Substitutions in a nanobody against bis(5'-nucleosyl)-tetraphosphatase

The target is bis(5'-nucleosyl)-tetraphosphatase [asymmetrical] from Cuniculiplasma.

Target sequence: MVHESSSGIVIFRRMNEIQFLFLMKKDGNLDFPKGHIEKGENKTDAALRETLEETGIECKIIPGFEEKTDYYFYYDKNNIHKDLTLFLGEVEKNVKVKTSDEHEAYVWLNYDESLKFLKFDNQKNIITKAYNFIKEKLYVENN

Starting nanobody, numbered sequentially along the chain: DVQLVESGGGLVQPGGSLRLSCAASESTLSLYNMAWYRQGPGEQRELVAVIYTDGSAIYADSVKGRFTISRDNAKNMVYLLMSNLRPEDTAVYYCNRGKDAPWGQGTQVTVSS

All structures and outcomes here are computed predictions, and none has been tested by experiment.

Step 1. Problem: What does Tyr52→Leu/Ser56→Asn/Gly98→Asn do to the starting design? Solution: It is computed to be strongly unfavorable, and no reliable pose emerges. In the original CDR2, Tyr52 hydrogen-bonds to the target's Gly28 backbone and packs against its Gly28 and Phe117. Ser56 also meets Phe117, while Gly98 in CDR3 only grazes target Lys26. Leucine cannot make tyrosine's hydrogen bond, a plausible but unisolated cause. The start remains the working design.

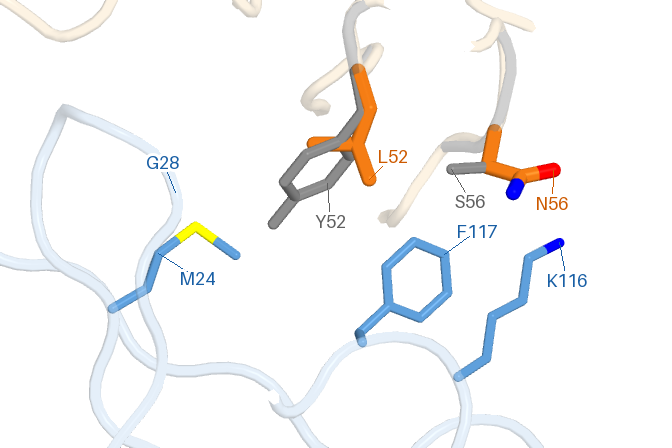
Tyr52→Leu/Ser56→Asn overlaid on the earlier pose, with old side chains gray, new ones orange, and target Met24, Gly28, Lys116 and Phe117 blue. The close-ups each come from a single predicted structure, whose polar contacts are dashed; the description keeps to bonds found in a majority of the models.

Step 2. Problem: How does Asn33→Tyr/Ile58→Leu/Asp100→Gly fare? Solution: This set is computed to be highly unfavorable and is dropped. Beforehand, Asn33 in CDR1 bonds to the target's Asp27 backbone, Ile58 in CDR2 rests on target Met24, Val107 and Phe117, and Asp100 in CDR3 has no lasting partner. The variant cannot be placed with confidence, so no single substitution can be blamed.

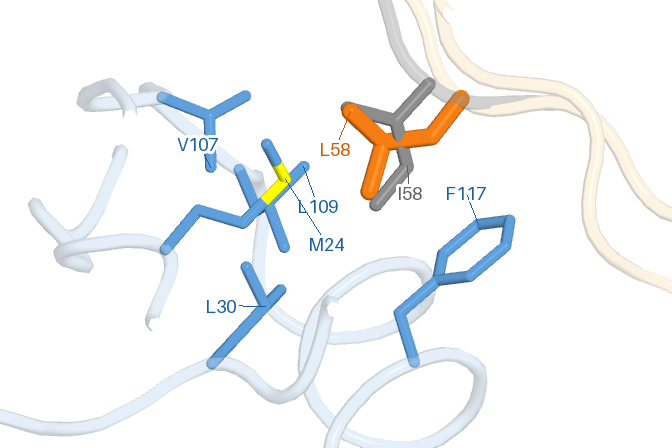
Ile58→Leu beside target Met24, Leu30, Val107, Leu109 and Phe117.

Step 3. Problem: What follows from Ile58→Leu/Ala101→Gly? Solution: The pair is computed to be favorable and enters the working design. Leu58 keeps target Val107 and Phe117 and trades Met24 for Leu30. Position 101 in CDR3 makes no persistent contact either way. Elsewhere, binder Tyr37 and Lys99 gain hydrogen bonds to target Glu104 and the His103 backbone, respectively, and binder Lys64 gains a salt bridge to target Glu113. Leucine's branching may suit this hydrophobic patch, or glycine may let CDR3 settle.

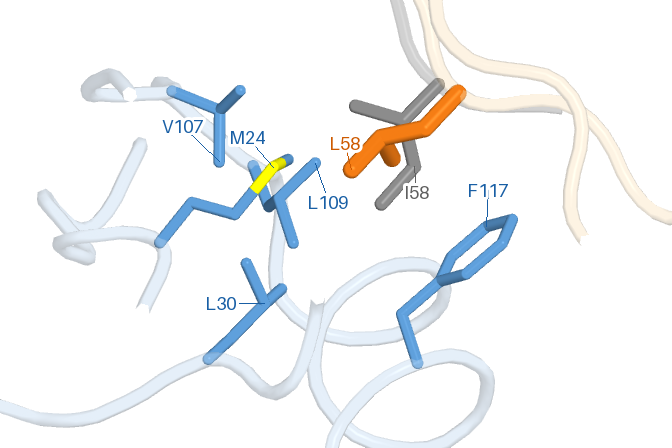
Ile58→Leu with target Met24, Leu30, Val107, Leu109 and Phe117.

Step 4. Problem: What is the effect of Ala57→Trp in CDR2? Solution: The computed effect is severely unfavorable, and alanine stays. Ala57 only brushes target Phe117, and the tryptophan variant has no dependable pose. Contacts do not explain this, though so large a ring might disturb the nanobody's own CDR2.

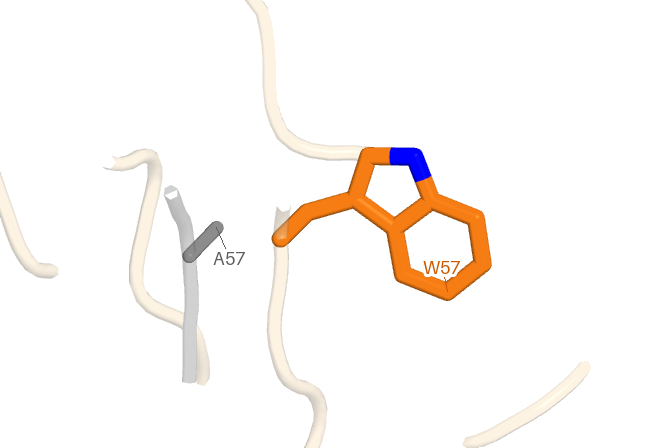
Ala57→Trp, with no target residue near enough to be drawn.

Step 5. Problem: How does Tyr52→Glu/Lys99→Tyr/Asp100→Ser compare with the working design? Solution: It is computed to be far less favorable, lacks a credible pose and is discarded. Besides Tyr52's hold on target Gly28, it alters two CDR3 residues that now reach the target. Lys99 bonds to the target's Ser100 and His103 backbone and lies against its Asp101 and Glu104, acidic neighbors that suit a positive charge. Asp100 forms a salt bridge with target Lys26, although it also sits near the like-charged Glu104. Any of these changes could matter.

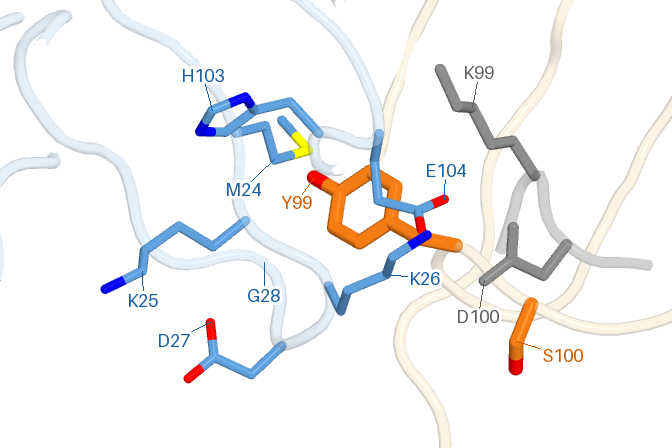
Lys99→Tyr/Asp100→Ser overlaid on the earlier pose, near target Lys26, His103 and Glu104.

Step 6. Problem: What happens with Tyr52→His alone? Solution: The result is computed to be strongly unfavorable, with no trustworthy pose, so tyrosine is retained. Histidine is aromatic and can donate a hydrogen bond, but it is shorter. It probably cannot both cover target Gly28 and reach its backbone as tyrosine does.

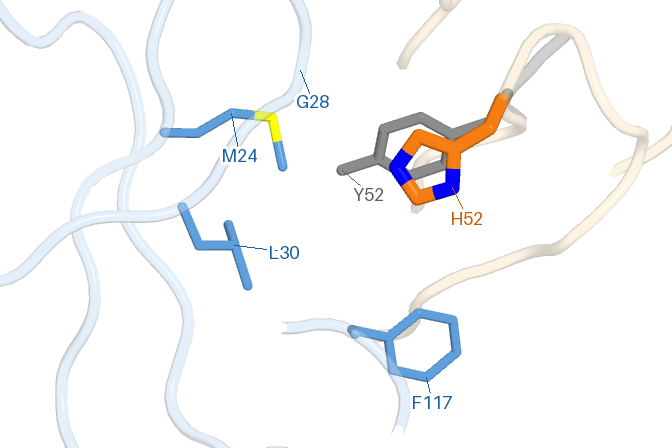
Tyr52→His near target Met24, Gly28, Leu30 and Phe117.

Step 7. Problem: What does Ser56→Lys do? Solution: This substitution is computed to be favorable and joins the working design. Serine by now only skims target Phe117. Lysine packs against both Lys116 and Phe117 in a target helix and hydrogen-bonds to the Lys116 backbone, while binder Leu58 adds target Leu109. The gain likely comes from reach, with a long hydrocarbon stem for packing and an amine for the backbone carbonyl.

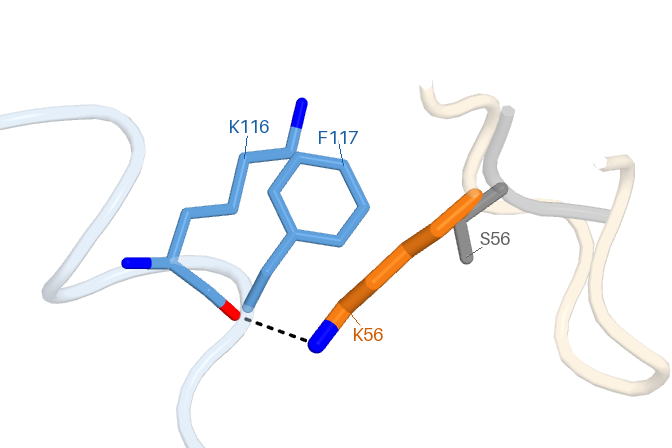
Ser56→Lys beside target Lys116 and Phe117.

Step 8. Problem: How does Asn33→Tyr fare by itself? Solution: It is computed to be unfavorable and is not kept. Asparagine's hydrogen bond to the target's Asp27 backbone gives way to one with the Lys26 backbone, and the ring packs on Asp27 and Gly28. These added contacts do not account for the decline.

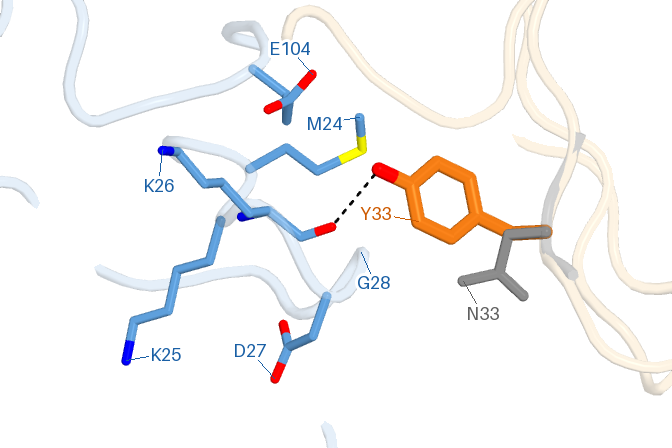
Asn33→Tyr near target Met24, Lys26, Asp27 and Gly28.

Step 9. Problem: What comes of Tyr52→Pro? Solution: Proline is computed to be highly unfavorable and is rejected, with the pose left uncertain. It has neither a hydroxyl for the target's Gly28 backbone nor a broad ring to lay against Gly28 and Phe117. It may also strain CDR2.

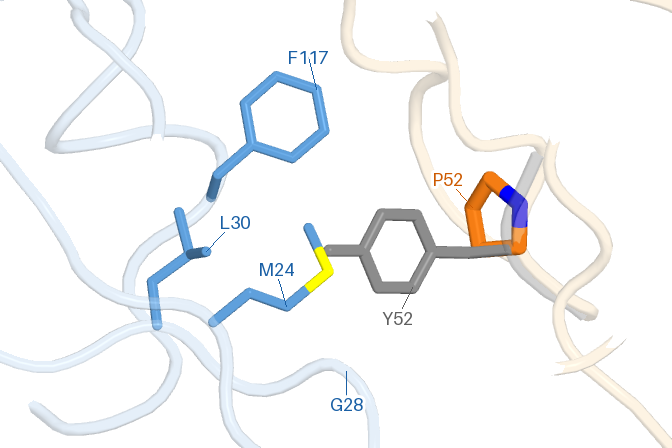
Tyr52→Pro overlaid on the earlier pose, with target Met24, Gly28, Leu30 and Phe117.

Step 10. Problem: What is the outcome of Lys56→Gly/Lys99→Gly? Solution: The pair is computed to be severely unfavorable, gives no reliable pose and is set aside. Glycine offers no side chain to replace Lys56 against target Lys116 and Phe117, or Lys99 against target Asp101, His103 and Glu104. Lost contacts and looser loops are both plausible causes, and the two sites cannot be judged separately.

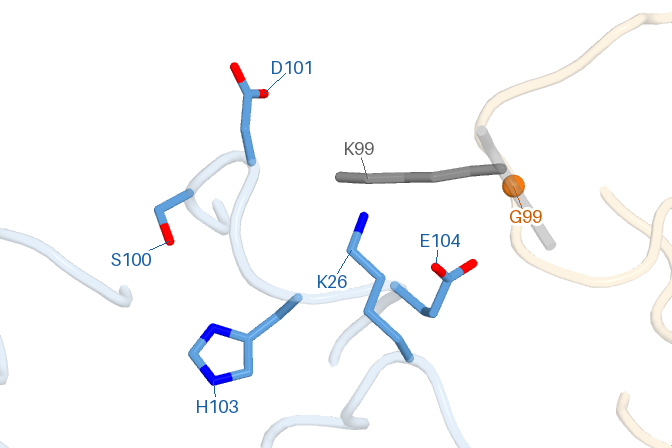
Lys99→Gly overlaid on the earlier pose, near target Asp101, His103 and Glu104.

Step 11. Problem: How does the design respond to Val50→Phe/Leu58→Glu in CDR2? Solution: The response is computed to be strongly unfavorable, with no convincing pose, and both original residues stay. Val50 rests on target Met24, where phenylalanine may be too bulky. Leu58 fits among target Leu30, Val107, Leu109 and Phe117, where burying a carboxylate should be costly. Either could be responsible.

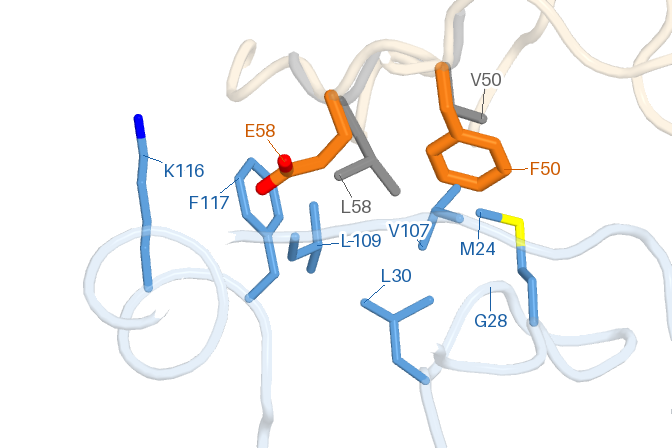
Val50→Phe/Leu58→Glu overlaid on the earlier pose, with target Met24, Leu30, Val107, Leu109 and Phe117.

Step 12. Problem: What does Lys56→Arg/Gly98→Ala bring? Solution: It is computed to be unfavorable, so the working design stands. Arginine preserves the bond to the target's Lys116 backbone and the contact with Phe117, but no longer packs on Lys116. Ala98, like glycine, only grazes target Glu104. Binder Tyr37 loses its bond to Glu104, and binder Lys99 leaves target Asp101. A poorer arginine fit or a shifted CDR3 could explain the result.

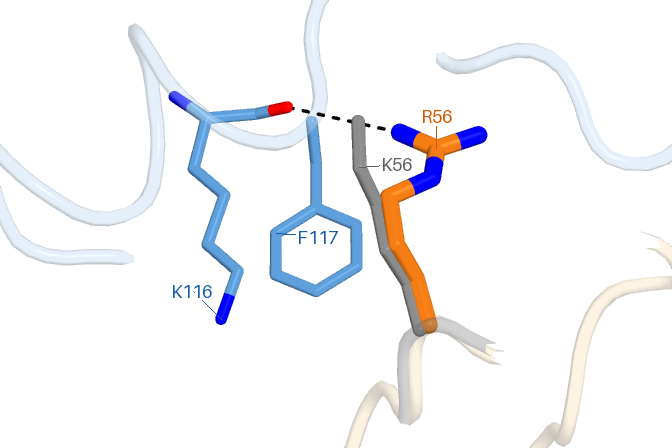
Lys56→Arg beside target Lys116 and Phe117.

Step 13. Problem: How does Leu58→Gly/Lys99→Met turn out? Solution: The combination is computed to be highly unfavorable, cannot be confidently placed and is dropped. Glycine takes away the side chain that fills the target's hydrophobic patch around Val107 and Phe117. Methionine keeps much of lysine's length but lacks its amine for the target's His103 backbone and nearby acids. Both losses may contribute.

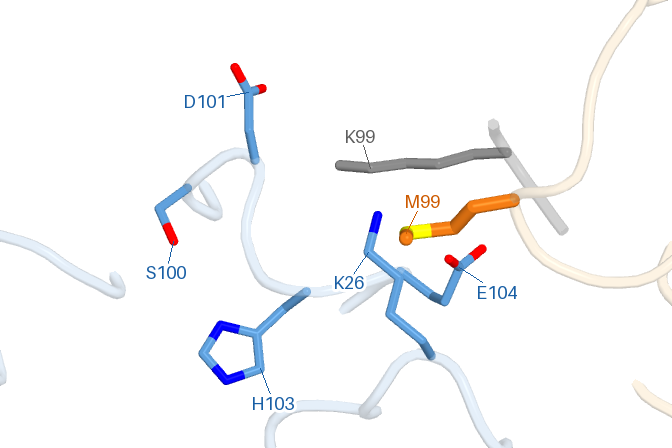
Lys99→Met overlaid on the earlier pose, near target Asp101, His103 and Glu104.

Step 14. Problem: What is the effect of Tyr52→Gln? Solution: Glutamine is computed to be strongly unfavorable and is not adopted. It can form hydrogen bonds but has no aromatic face for target Gly28 and Phe117, and no dependable pose results. Together with histidine and proline, it suggests that this site needs tyrosine's combination of ring, length and hydroxyl.

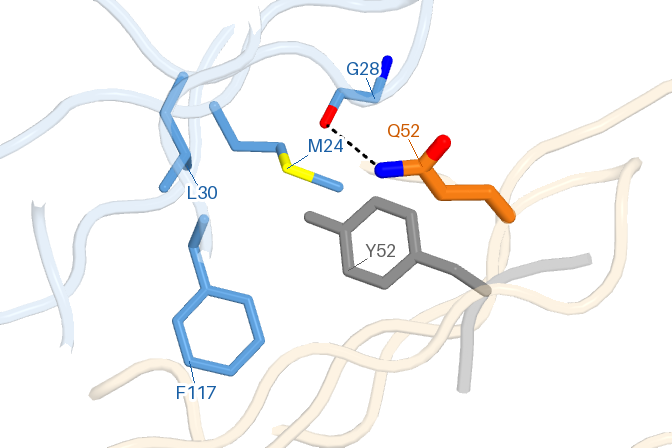
Tyr52→Gln near target Met24, Gly28, Leu30 and Phe117.

Step 15. Problem: What happens with Thr28→Ile/Asn33→Tyr/Asp100→Gly? Solution: The trio is computed to be favorable and becomes the working design. Binder position 28 in CDR1 has no steady contact before or after. Tyr33 replaces asparagine's bond to target Asp27 with one to the Lys26 backbone, and spreads over target Met24, Lys26, Asp27 and Gly28. Gly100 gives up the salt bridge to Lys26, now only skimming it, but also removes a like charge near target Glu104. Binder Lys99 gains a backbone-to-backbone bond with Lys26 and leaves target Asp101 and His103, while binder Tyr37 loses Glu104. Since Tyr33 alone is unfavorable in step 8, glycine may let CDR3 rearrange to accommodate it. Yet both appear in the unfavorable step 2, so the benefit seems to depend on the rest of the sequence.

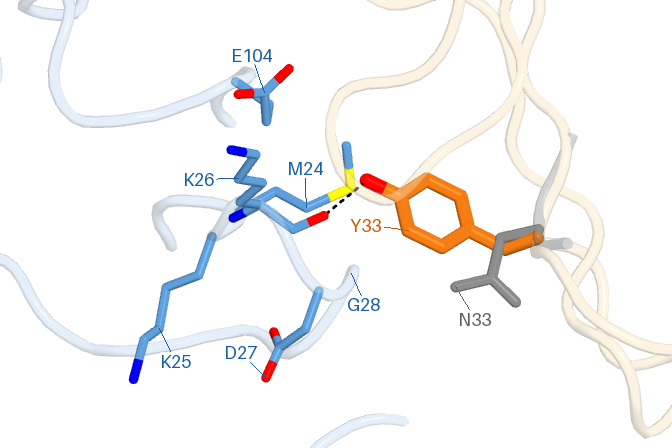
Asn33→Tyr with target Met24, Lys26, Asp27, Gly28 and Glu104.

Step 16. Problem: What does Ala57→Ser/Leu58→Met/Tyr59→Phe do in CDR2? Solution: It is computed to be about neutral and is not carried forward. Methionine meets the same target residues as leucine: Leu30, Val107, Leu109 and Phe117. Positions 57 and 59 still only brush target Phe117 and Val107, respectively. The patch appears to accept another hydrophobic side chain of similar size.

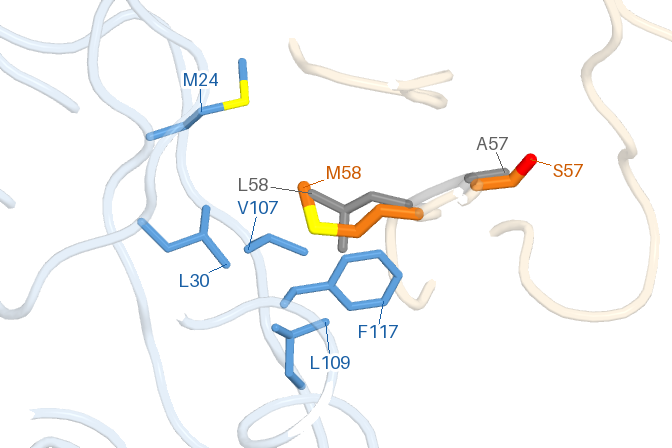
Ala57→Ser/Leu58→Met near target Met24, Leu30, Val107, Leu109 and Phe117.

The best design overall comes from step 15 and carries Thr28→Ile/Asn33→Tyr/Ser56→Lys/Ile58→Leu/Asp100→Gly/Ala101→Gly. It is computed to be far more favorable than the start, with a confidently predicted interface.

Final sequence: DVQLVESGGGLVQPGGSLRLSCAASESILSLYYMAWYRQGPGEQRELVAVIYTDGKALYADSVKGRFTISRDNAKNMVYLLMSNLRPEDTAVYYCNRGKGGPWGQGTQVTVSS

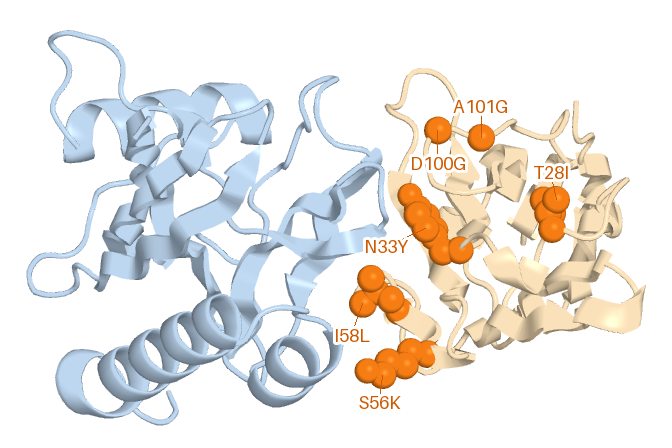
The whole final complex, with the target pale blue, the binder pale orange and side chains that differ from the start as orange spheres.

For this target, the predictions favor a binder that covers a hydrophobic patch and hydrogen-bonds to the backbone around it. CDR2 carries much of the interface: tyrosine at 52 for target Gly28 and Phe117, lysine at 56 for target Lys116 and Phe117, and leucine or methionine at 58 for target Leu30, Val107, Leu109 and Phe117. Compact Val50 rests on target Met24. Tyr33 and the Lys99 backbone hold the target's Lys26 loop, although Tyr33 is favored only in the design that also has Ile28 and Gly100.

The framework contributes through side chains that no step varies. Leu47 packs on target Ala105, Asp61 pairs with target Arg13 and Gln19, and Lys64 bonds to target Glu113 and the Trp108 backbone.

The predictions argue against replacing Tyr52 or putting tryptophan at 57. On weaker evidence, drawn only from combined substitutions, they also disfavor a bulky ring at 50, glycine or arginine at 56, glutamate or glycine at 58, and the loss of lysine at 99.